# Shaping a nanobody against a LytTR family regulator

A glutamate sits near the end of the last helix of our target, a LytTR family transcriptional regulator from Spirosoma. Nearby lie a histidine, a patch of leucines and a strand bearing more glutamates. The structures here are modeled, so every effect on binding is a prediction rather than a measurement.

Target sequence: MFPVSTQEAAYFTIEDGLSCMITFDGRKLPLSQTLDVIEEQLDPHQFYRANRQYLIAFGAVKEVEPYYTRKLAVKLKSVKSETVFVSREKSTSFLHWLENR

Starting nanobody: DVQLQESGGGLVQAGGSLRLSCAASGSIINVILMGWWRQAPGKEREFVARIVFHEIVNLADSVKGRFTISIDSAENTLALQMNRLKPEDTAVYYCFAVLRRLYWGQGTQVTVSS

Co-folded model of the target and the binder:
Amino acid sequence: MFPVSTQEAAYFTIEDGLSCMITFDGRKLPLSQTLDVIEEQLDPHQFYRANRQYLIAFGAVKEVEPYYTRKLAVKLKSVKSETVFVSREKSTSFLHWLENR
Amino acid sequence: DVQLQESGGGLVQAGGSLRLSCAASGSIINVILMGWWRQAPGKEREFVARIVFHEIVNLADSVKGRFTISIDSAENTLALQMNRLKPEDTAVYYCFAVLRRLYWGQGTQVTVSS
């Protein structure tokens, strides 16, 4: 169970060994579950596991840019303006997820 | 901002062919992905075809062997060649692109009569 609605979540990340929900308005809410467990509880249509450290909401994606060969840099809408990297191996899956709306 | 404009839709008899075009208002030389989705009345929108990184082509199983997708960077267009059309292909076809942001066209109607 999450401390707030997942509609408020821009992304989930790991900070100092702890999972955190980052809301669109910039709140950081620590969680006791791992990102792997959190991912299983989320709607995969609305959230994507971009890499080991980031689970991102569709609504948080601001821009997507090529980064080296077939990697992607994903700029988030969050207050922190995070850039999240998607590996070559995951880039096609990420793009399929992004377009499926 | 990029705008996408579809054209080439229309009425065709089963077994016929159509070629859809999607014109982009800005350069697509750096496009990450372009593709087509379609929606029949009363149905969910479904994937048709895409090109990723100007080279990786994916086609929906229902259209493999019949549809071909290509990008013409010089003409700044995406094309969908549709052959051996079936009544089941009747839908509004939407162009889609990822070029820094997500862009959708307004759609073009394809109607395949039996």

Numbering runs sequentially along each chain, not by an antibody scheme. Each mutant is built on, and compared with, the best design so far.

## R100I

The binder's Arg100, in CDR3, touches target Glu65 and shares a backbone hydrogen bond with Val64. Is the effect of R100I on affinity positive, negative, or null?

Strongly negative, the prediction says. No reliable bound structure emerges. A branched hydrocarbon probably suits this acidic strand poorly.

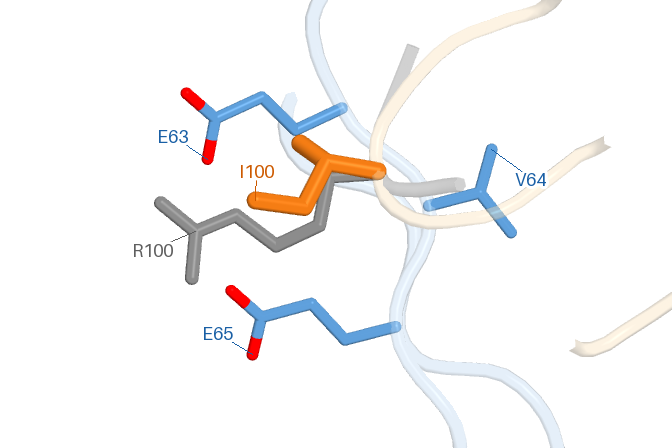
R100I beside target Glu63, Val64 and Glu65, with the old side chain gray, the new one orange and target residues blue. Only one of the repeated predictions is pictured each time, with dashes for its possible hydrogen bonds; only those that persist from model to model count as bonds in the text.

## L102Y

Leu102, in CDR3, rests against target Phe58 and Leu98. Does L102Y leave affinity intact?

No, predicted affinity drops sharply. The binder's placement becomes uncertain, perhaps because tyrosine is too bulky for this spot.

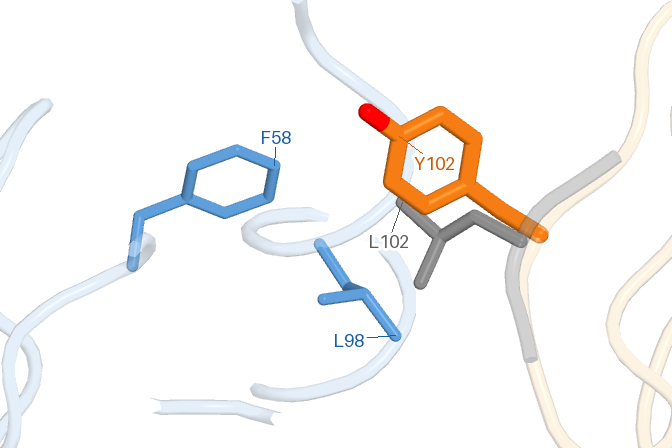
L102Y beside target Phe58 and Leu98.

## R50M

Arg50, in CDR2, hydrogen-bonds to target His96 and forms a salt bridge with Glu99, the helix glutamate. If we introduce R50M, should we expect improvement?

No, expect a steep decline. Modeling yields no convincing complex. Methionine is long but uncharged, and likely replaces neither polar interaction.

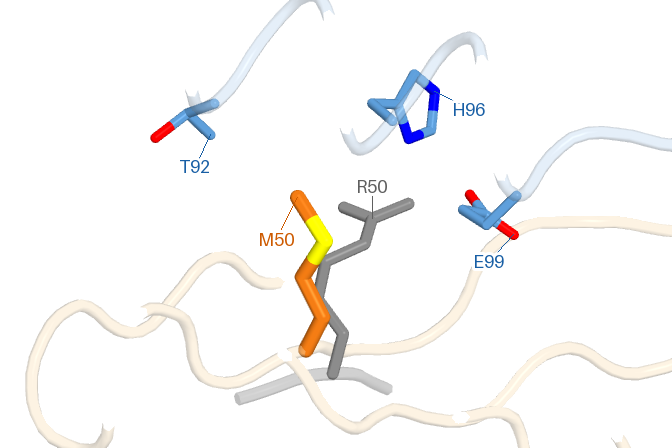
R50M near target Thr92, His96 and Glu99.

## R100L

Suppose someone swaps in R100L, replacing the binder arginine that lies along target Val64 and Glu65. Is that an upgrade?

No, a large predicted downgrade, with no dependable pose. Leucine branches differently from isoleucine, so their shared nonpolar character is the likelier problem.

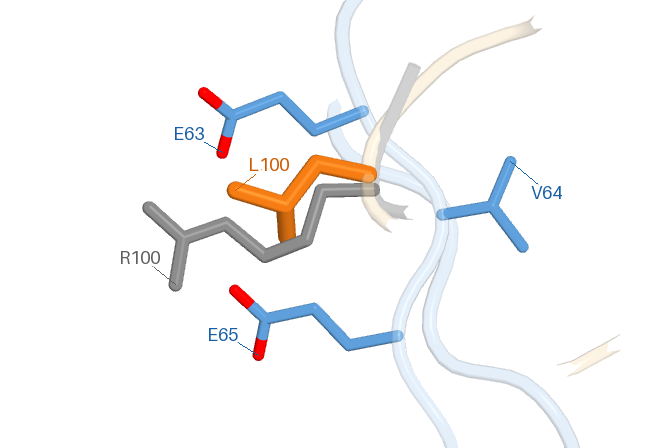
R100L beside target Glu63, Val64 and Glu65.

## F53I

Phe53, in CDR2, nestles among target Arg70, Leu72, Ser91 and Leu95. Is the effect of F53I positive, negative, or null?

The computed effect is strongly negative, and the binder cannot be placed with confidence. Isoleucine may lack the ring's reach and flat surface.

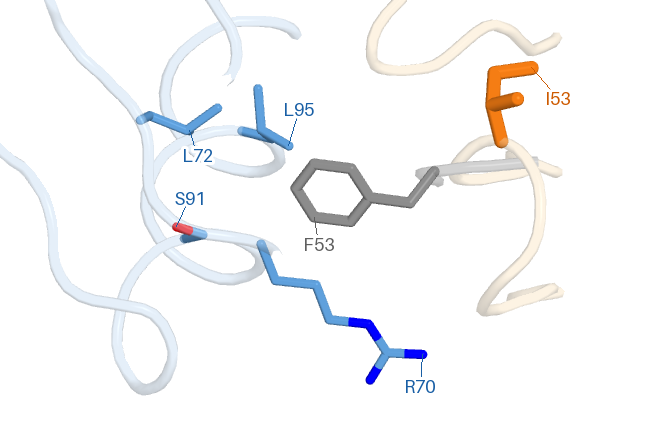
F53I laid onto the earlier design's pose, with target Arg70, Leu72, Ser91 and Leu95.

## R100N

R100N puts a short, polar side chain where the binder's arginine meets target Val64 and Glu65. Does affinity survive intact?

No, predicted affinity drops. The backbone bond to Val64 holds, but the Glu65 contact goes, as does the salt bridge from binder Arg101 to target Glu63. Polarity seems to soften the loss without replacing arginine's length and charge.

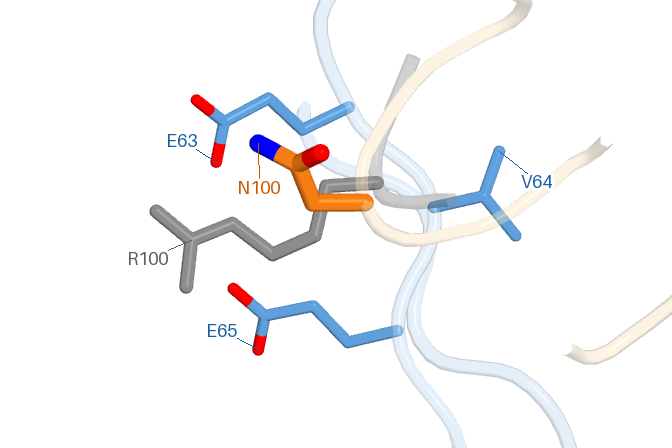
R100N beside target Glu63, Val64 and Glu65.

## R101L

The binder's Arg101, in CDR3, pairs its charge with target Glu63. Should we expect R101L to improve binding?

No, expect a decline. Leucine only grazes target Lys62 and Glu63, and the missing salt bridge is the probable cost.

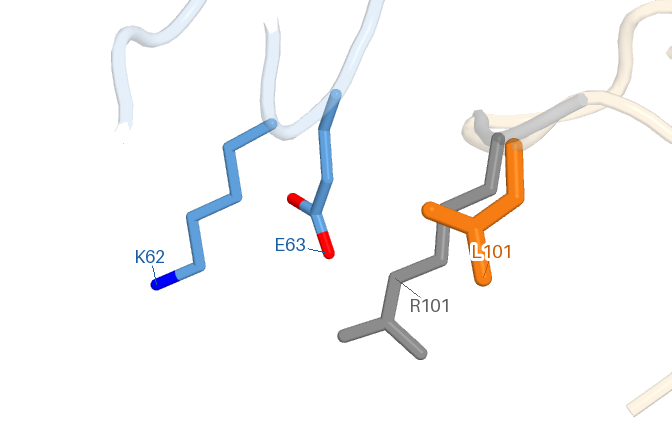
R101L near target Lys62 and Glu63.

## L102A

Suppose L102A trims the binder leucine that contacts target Phe58 and Leu98. Is that an upgrade?

No, a predicted downgrade. Alanine makes no lasting contact, although binder Arg100 gains a salt bridge with target Glu63. Taken with tyrosine, this suggests a medium-sized side chain fits best.

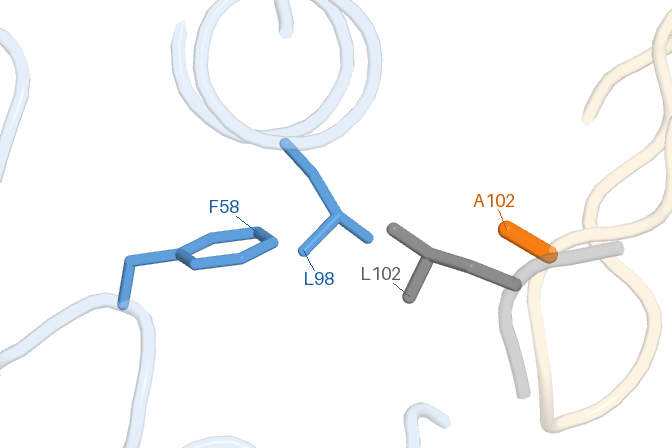
L102A beside target Phe58 and Leu98.

## I56L

Ile56, in CDR2, leans on target Arg70. Is the effect of I56L positive, negative, or null?

Essentially null in the model. Leucine keeps that contact, so either shape appears to serve. Binder Arg100 gains salt bridges with target Glu63 and Glu65, without evident benefit. The starting nanobody remains the best design so far.

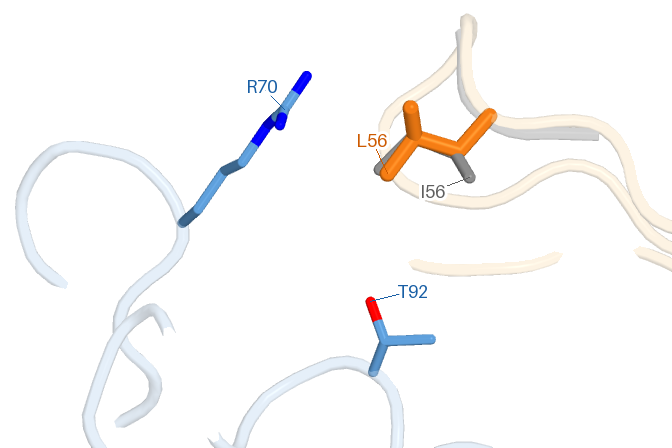
I56L near target Arg70 and Thr92.

## L33Y

Leu33, in CDR1, touches Leu95 on the target helix. Does L33Y preserve affinity?

No, predicted affinity falls steeply. No trustworthy pose is found, possibly because the large ring crowds the helix.

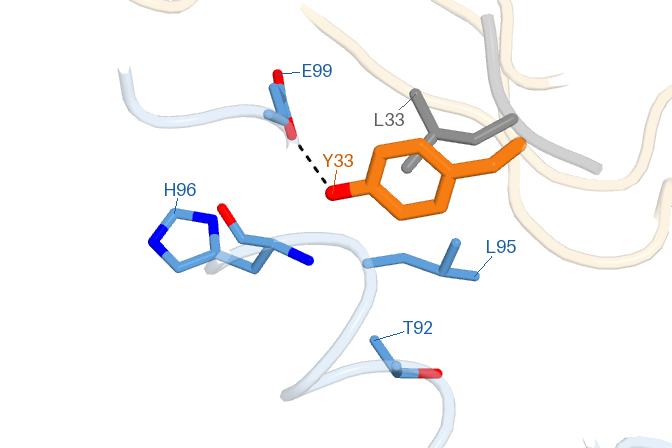
L33Y near target Thr92, Leu95, His96 and Glu99.

## V98I

The binder's Val98, in CDR3, contacts the target's Leu98. If we introduce V98I, should the binder improve?

Yes, improvement is expected. Isoleucine reaches both Leu95 and Leu98 of the target, its extra carbon plausibly filling a hydrophobic gap. V98I is carried forward.

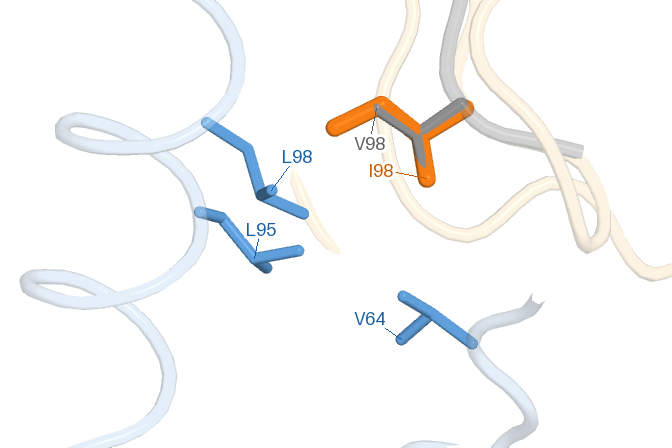
V98I among target Val64, Leu95 and Leu98.

## F53L

Binder Phe53 now lies against target Arg70, Leu72 and Leu95. Would swapping in F53L be an upgrade?

No, a major predicted downgrade. Leucine merely brushes Arg70, while binder Ile32 loses target Leu72 and binder Ile56 loses Arg70. With both aliphatic replacements faring badly, the ring seems to support the surrounding packing.

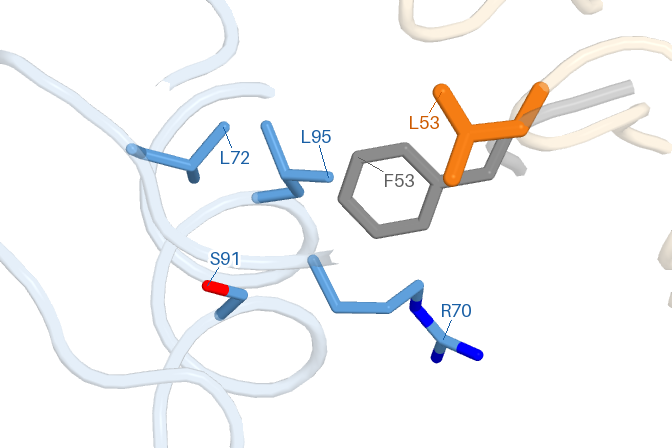
F53L near target Arg70, Leu72, Ser91 and Leu95.

## I98T

Binder Ile98 sits against target Leu95 and Leu98. Is the effect of I98T positive, negative, or null?

Strongly negative, as modeled, leaving the bound arrangement unresolved. Threonine is shaped much like the original valine, which points to its hydroxyl being unwelcome among leucines.

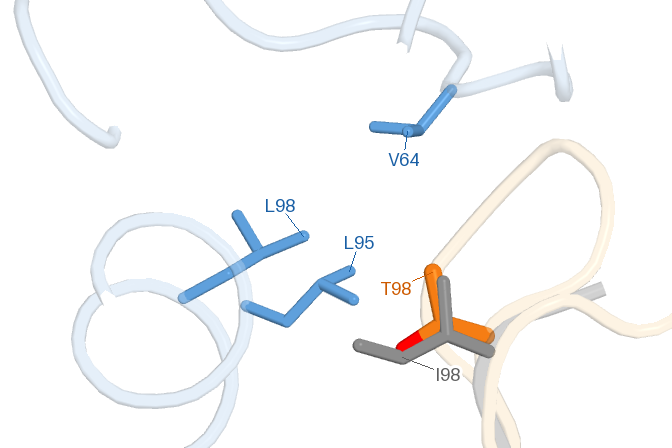
I98T among target Val64, Leu95 and Leu98.

## I98M

I98M gives the binder a longer, unbranched side chain where isoleucine meets target Leu95 and Leu98. Does it leave affinity intact?

No, computed affinity drops heavily. Methionine touches target Val64 instead. Binder Phe53 loses target Leu95, though binder Trp37 gains His96. Compact shape apparently matters here along with hydrophobicity.

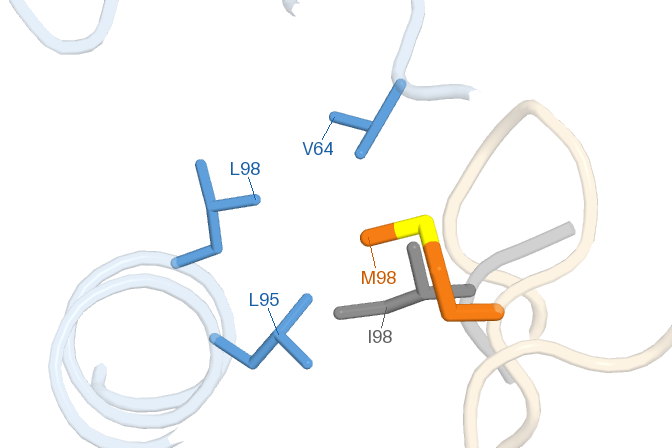
I98M among target Val64, Leu95 and Leu98.

## I32L

Ile32, in CDR1, contacts target Val64, Glu65, Pro66, Leu72 and Leu95. Should we expect I32L to improve the binder?

Yes, expect an improvement. Leucine keeps all these partners except Glu65. The contacts alone do not explain the gain, though leucine may fit with less strain. I32L joins V98I in the best design so far.

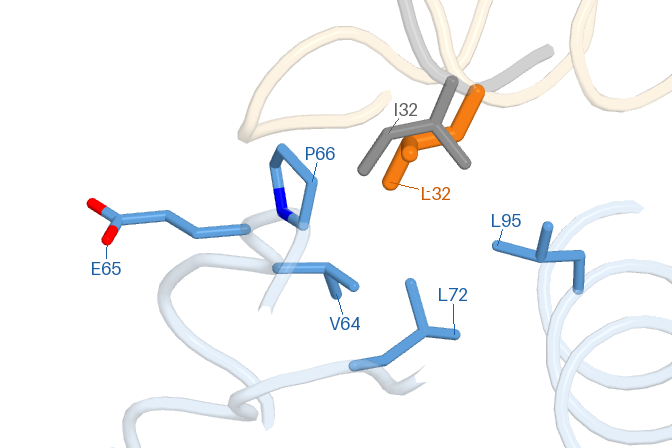
I32L among target Val64, Glu65, Pro66, Leu72 and Leu95.

## L33A

Binder Leu33 now touches target Leu95 and Glu99. Suppose someone swaps in L33A. Is that an upgrade?

Yes, a predicted upgrade, and the mutation is kept. Alanine scarcely reaches Leu95, but binder Trp37 and Phe47 now meet target His96, and binder Val52 meets Leu95. Meanwhile binder Leu32 and Phe53 lose Leu95, and Phe53 also leaves target Ser91. Less bulk may let the helix settle differently, which fits the tyrosine result.

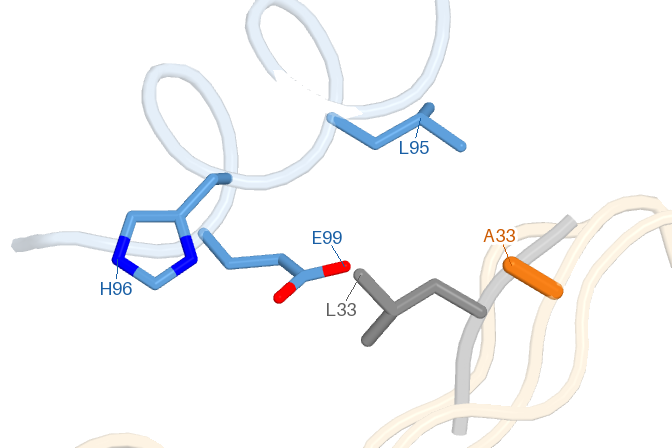
L33A near target Leu95, His96 and Glu99.

## R50L

Binder Arg50 still hydrogen-bonds to target His96 and pairs with Glu99. Is the effect of R50L positive, negative, or null?

Strongly negative, by prediction. Leucine touches His96 but makes neither polar bond. Nearby packing shifts: binder Leu32 and Ala33 gain target Leu95, for example, as Val52 loses it. As with methionine, hydrophobic contact seems a poor substitute for arginine's bonds.

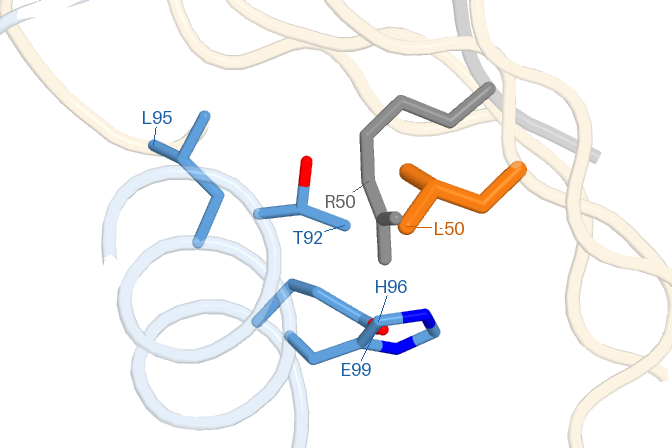
R50L near target Thr92, Leu95, His96 and Glu99.

## The design with I32L, L33A and V98I

The best design overall carries these three mutations. It is predicted to bind far better than the start, and its interface is modeled with confidence.

Final sequence: DVQLQESGGGLVQAGGSLRLSCAASGSIINVLAMGWWRQAPGKEREFVARIVFHEIVNLADSVKGRFTISIDSAENTLALQMNRLKPEDTAVYYCFAILRRLYWGQGTQVTVSS

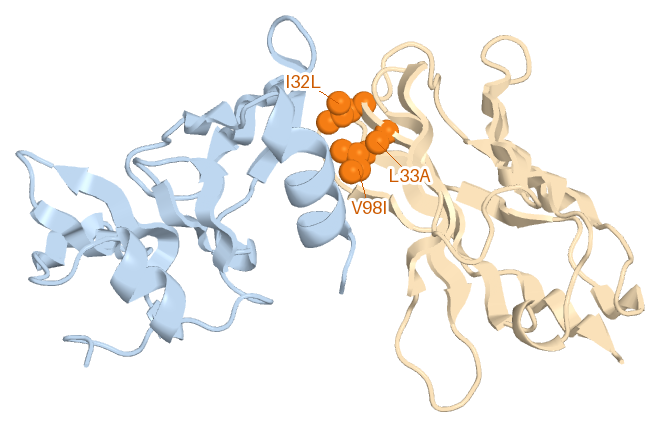
The whole final complex, with the target pale blue, the binder pale orange and the side chains changed by I32L, L33A and V98I as orange spheres.

## What this target wants

The predictions favor arginines facing the target's glutamates. Binder Arg50 holds Glu99 and His96 on the helix, supported by binder Trp37 and neighboring aromatics. Along the strand, binder Arg100 pairs with Glu63 and Glu65 and bonds to the Val64 backbone, while binder Arg101 also engages Glu63. Binder Glu55 supplies the opposite charge for target Arg70.

Around the hydrophobic patch, the predictions favor particular shapes in the binder: phenylalanine at 53, leucine at 32 and 102, a small alanine at 33, and isoleucine at 98, although Ile98 is not among the final model's steady contacts. Position 56 accepts isoleucine or leucine.

They argue against uncharged replacements for those arginines, tyrosine at 33 or 102, alanine at 102, an aliphatic side chain at 53, and a polar or long, flexible one at 98.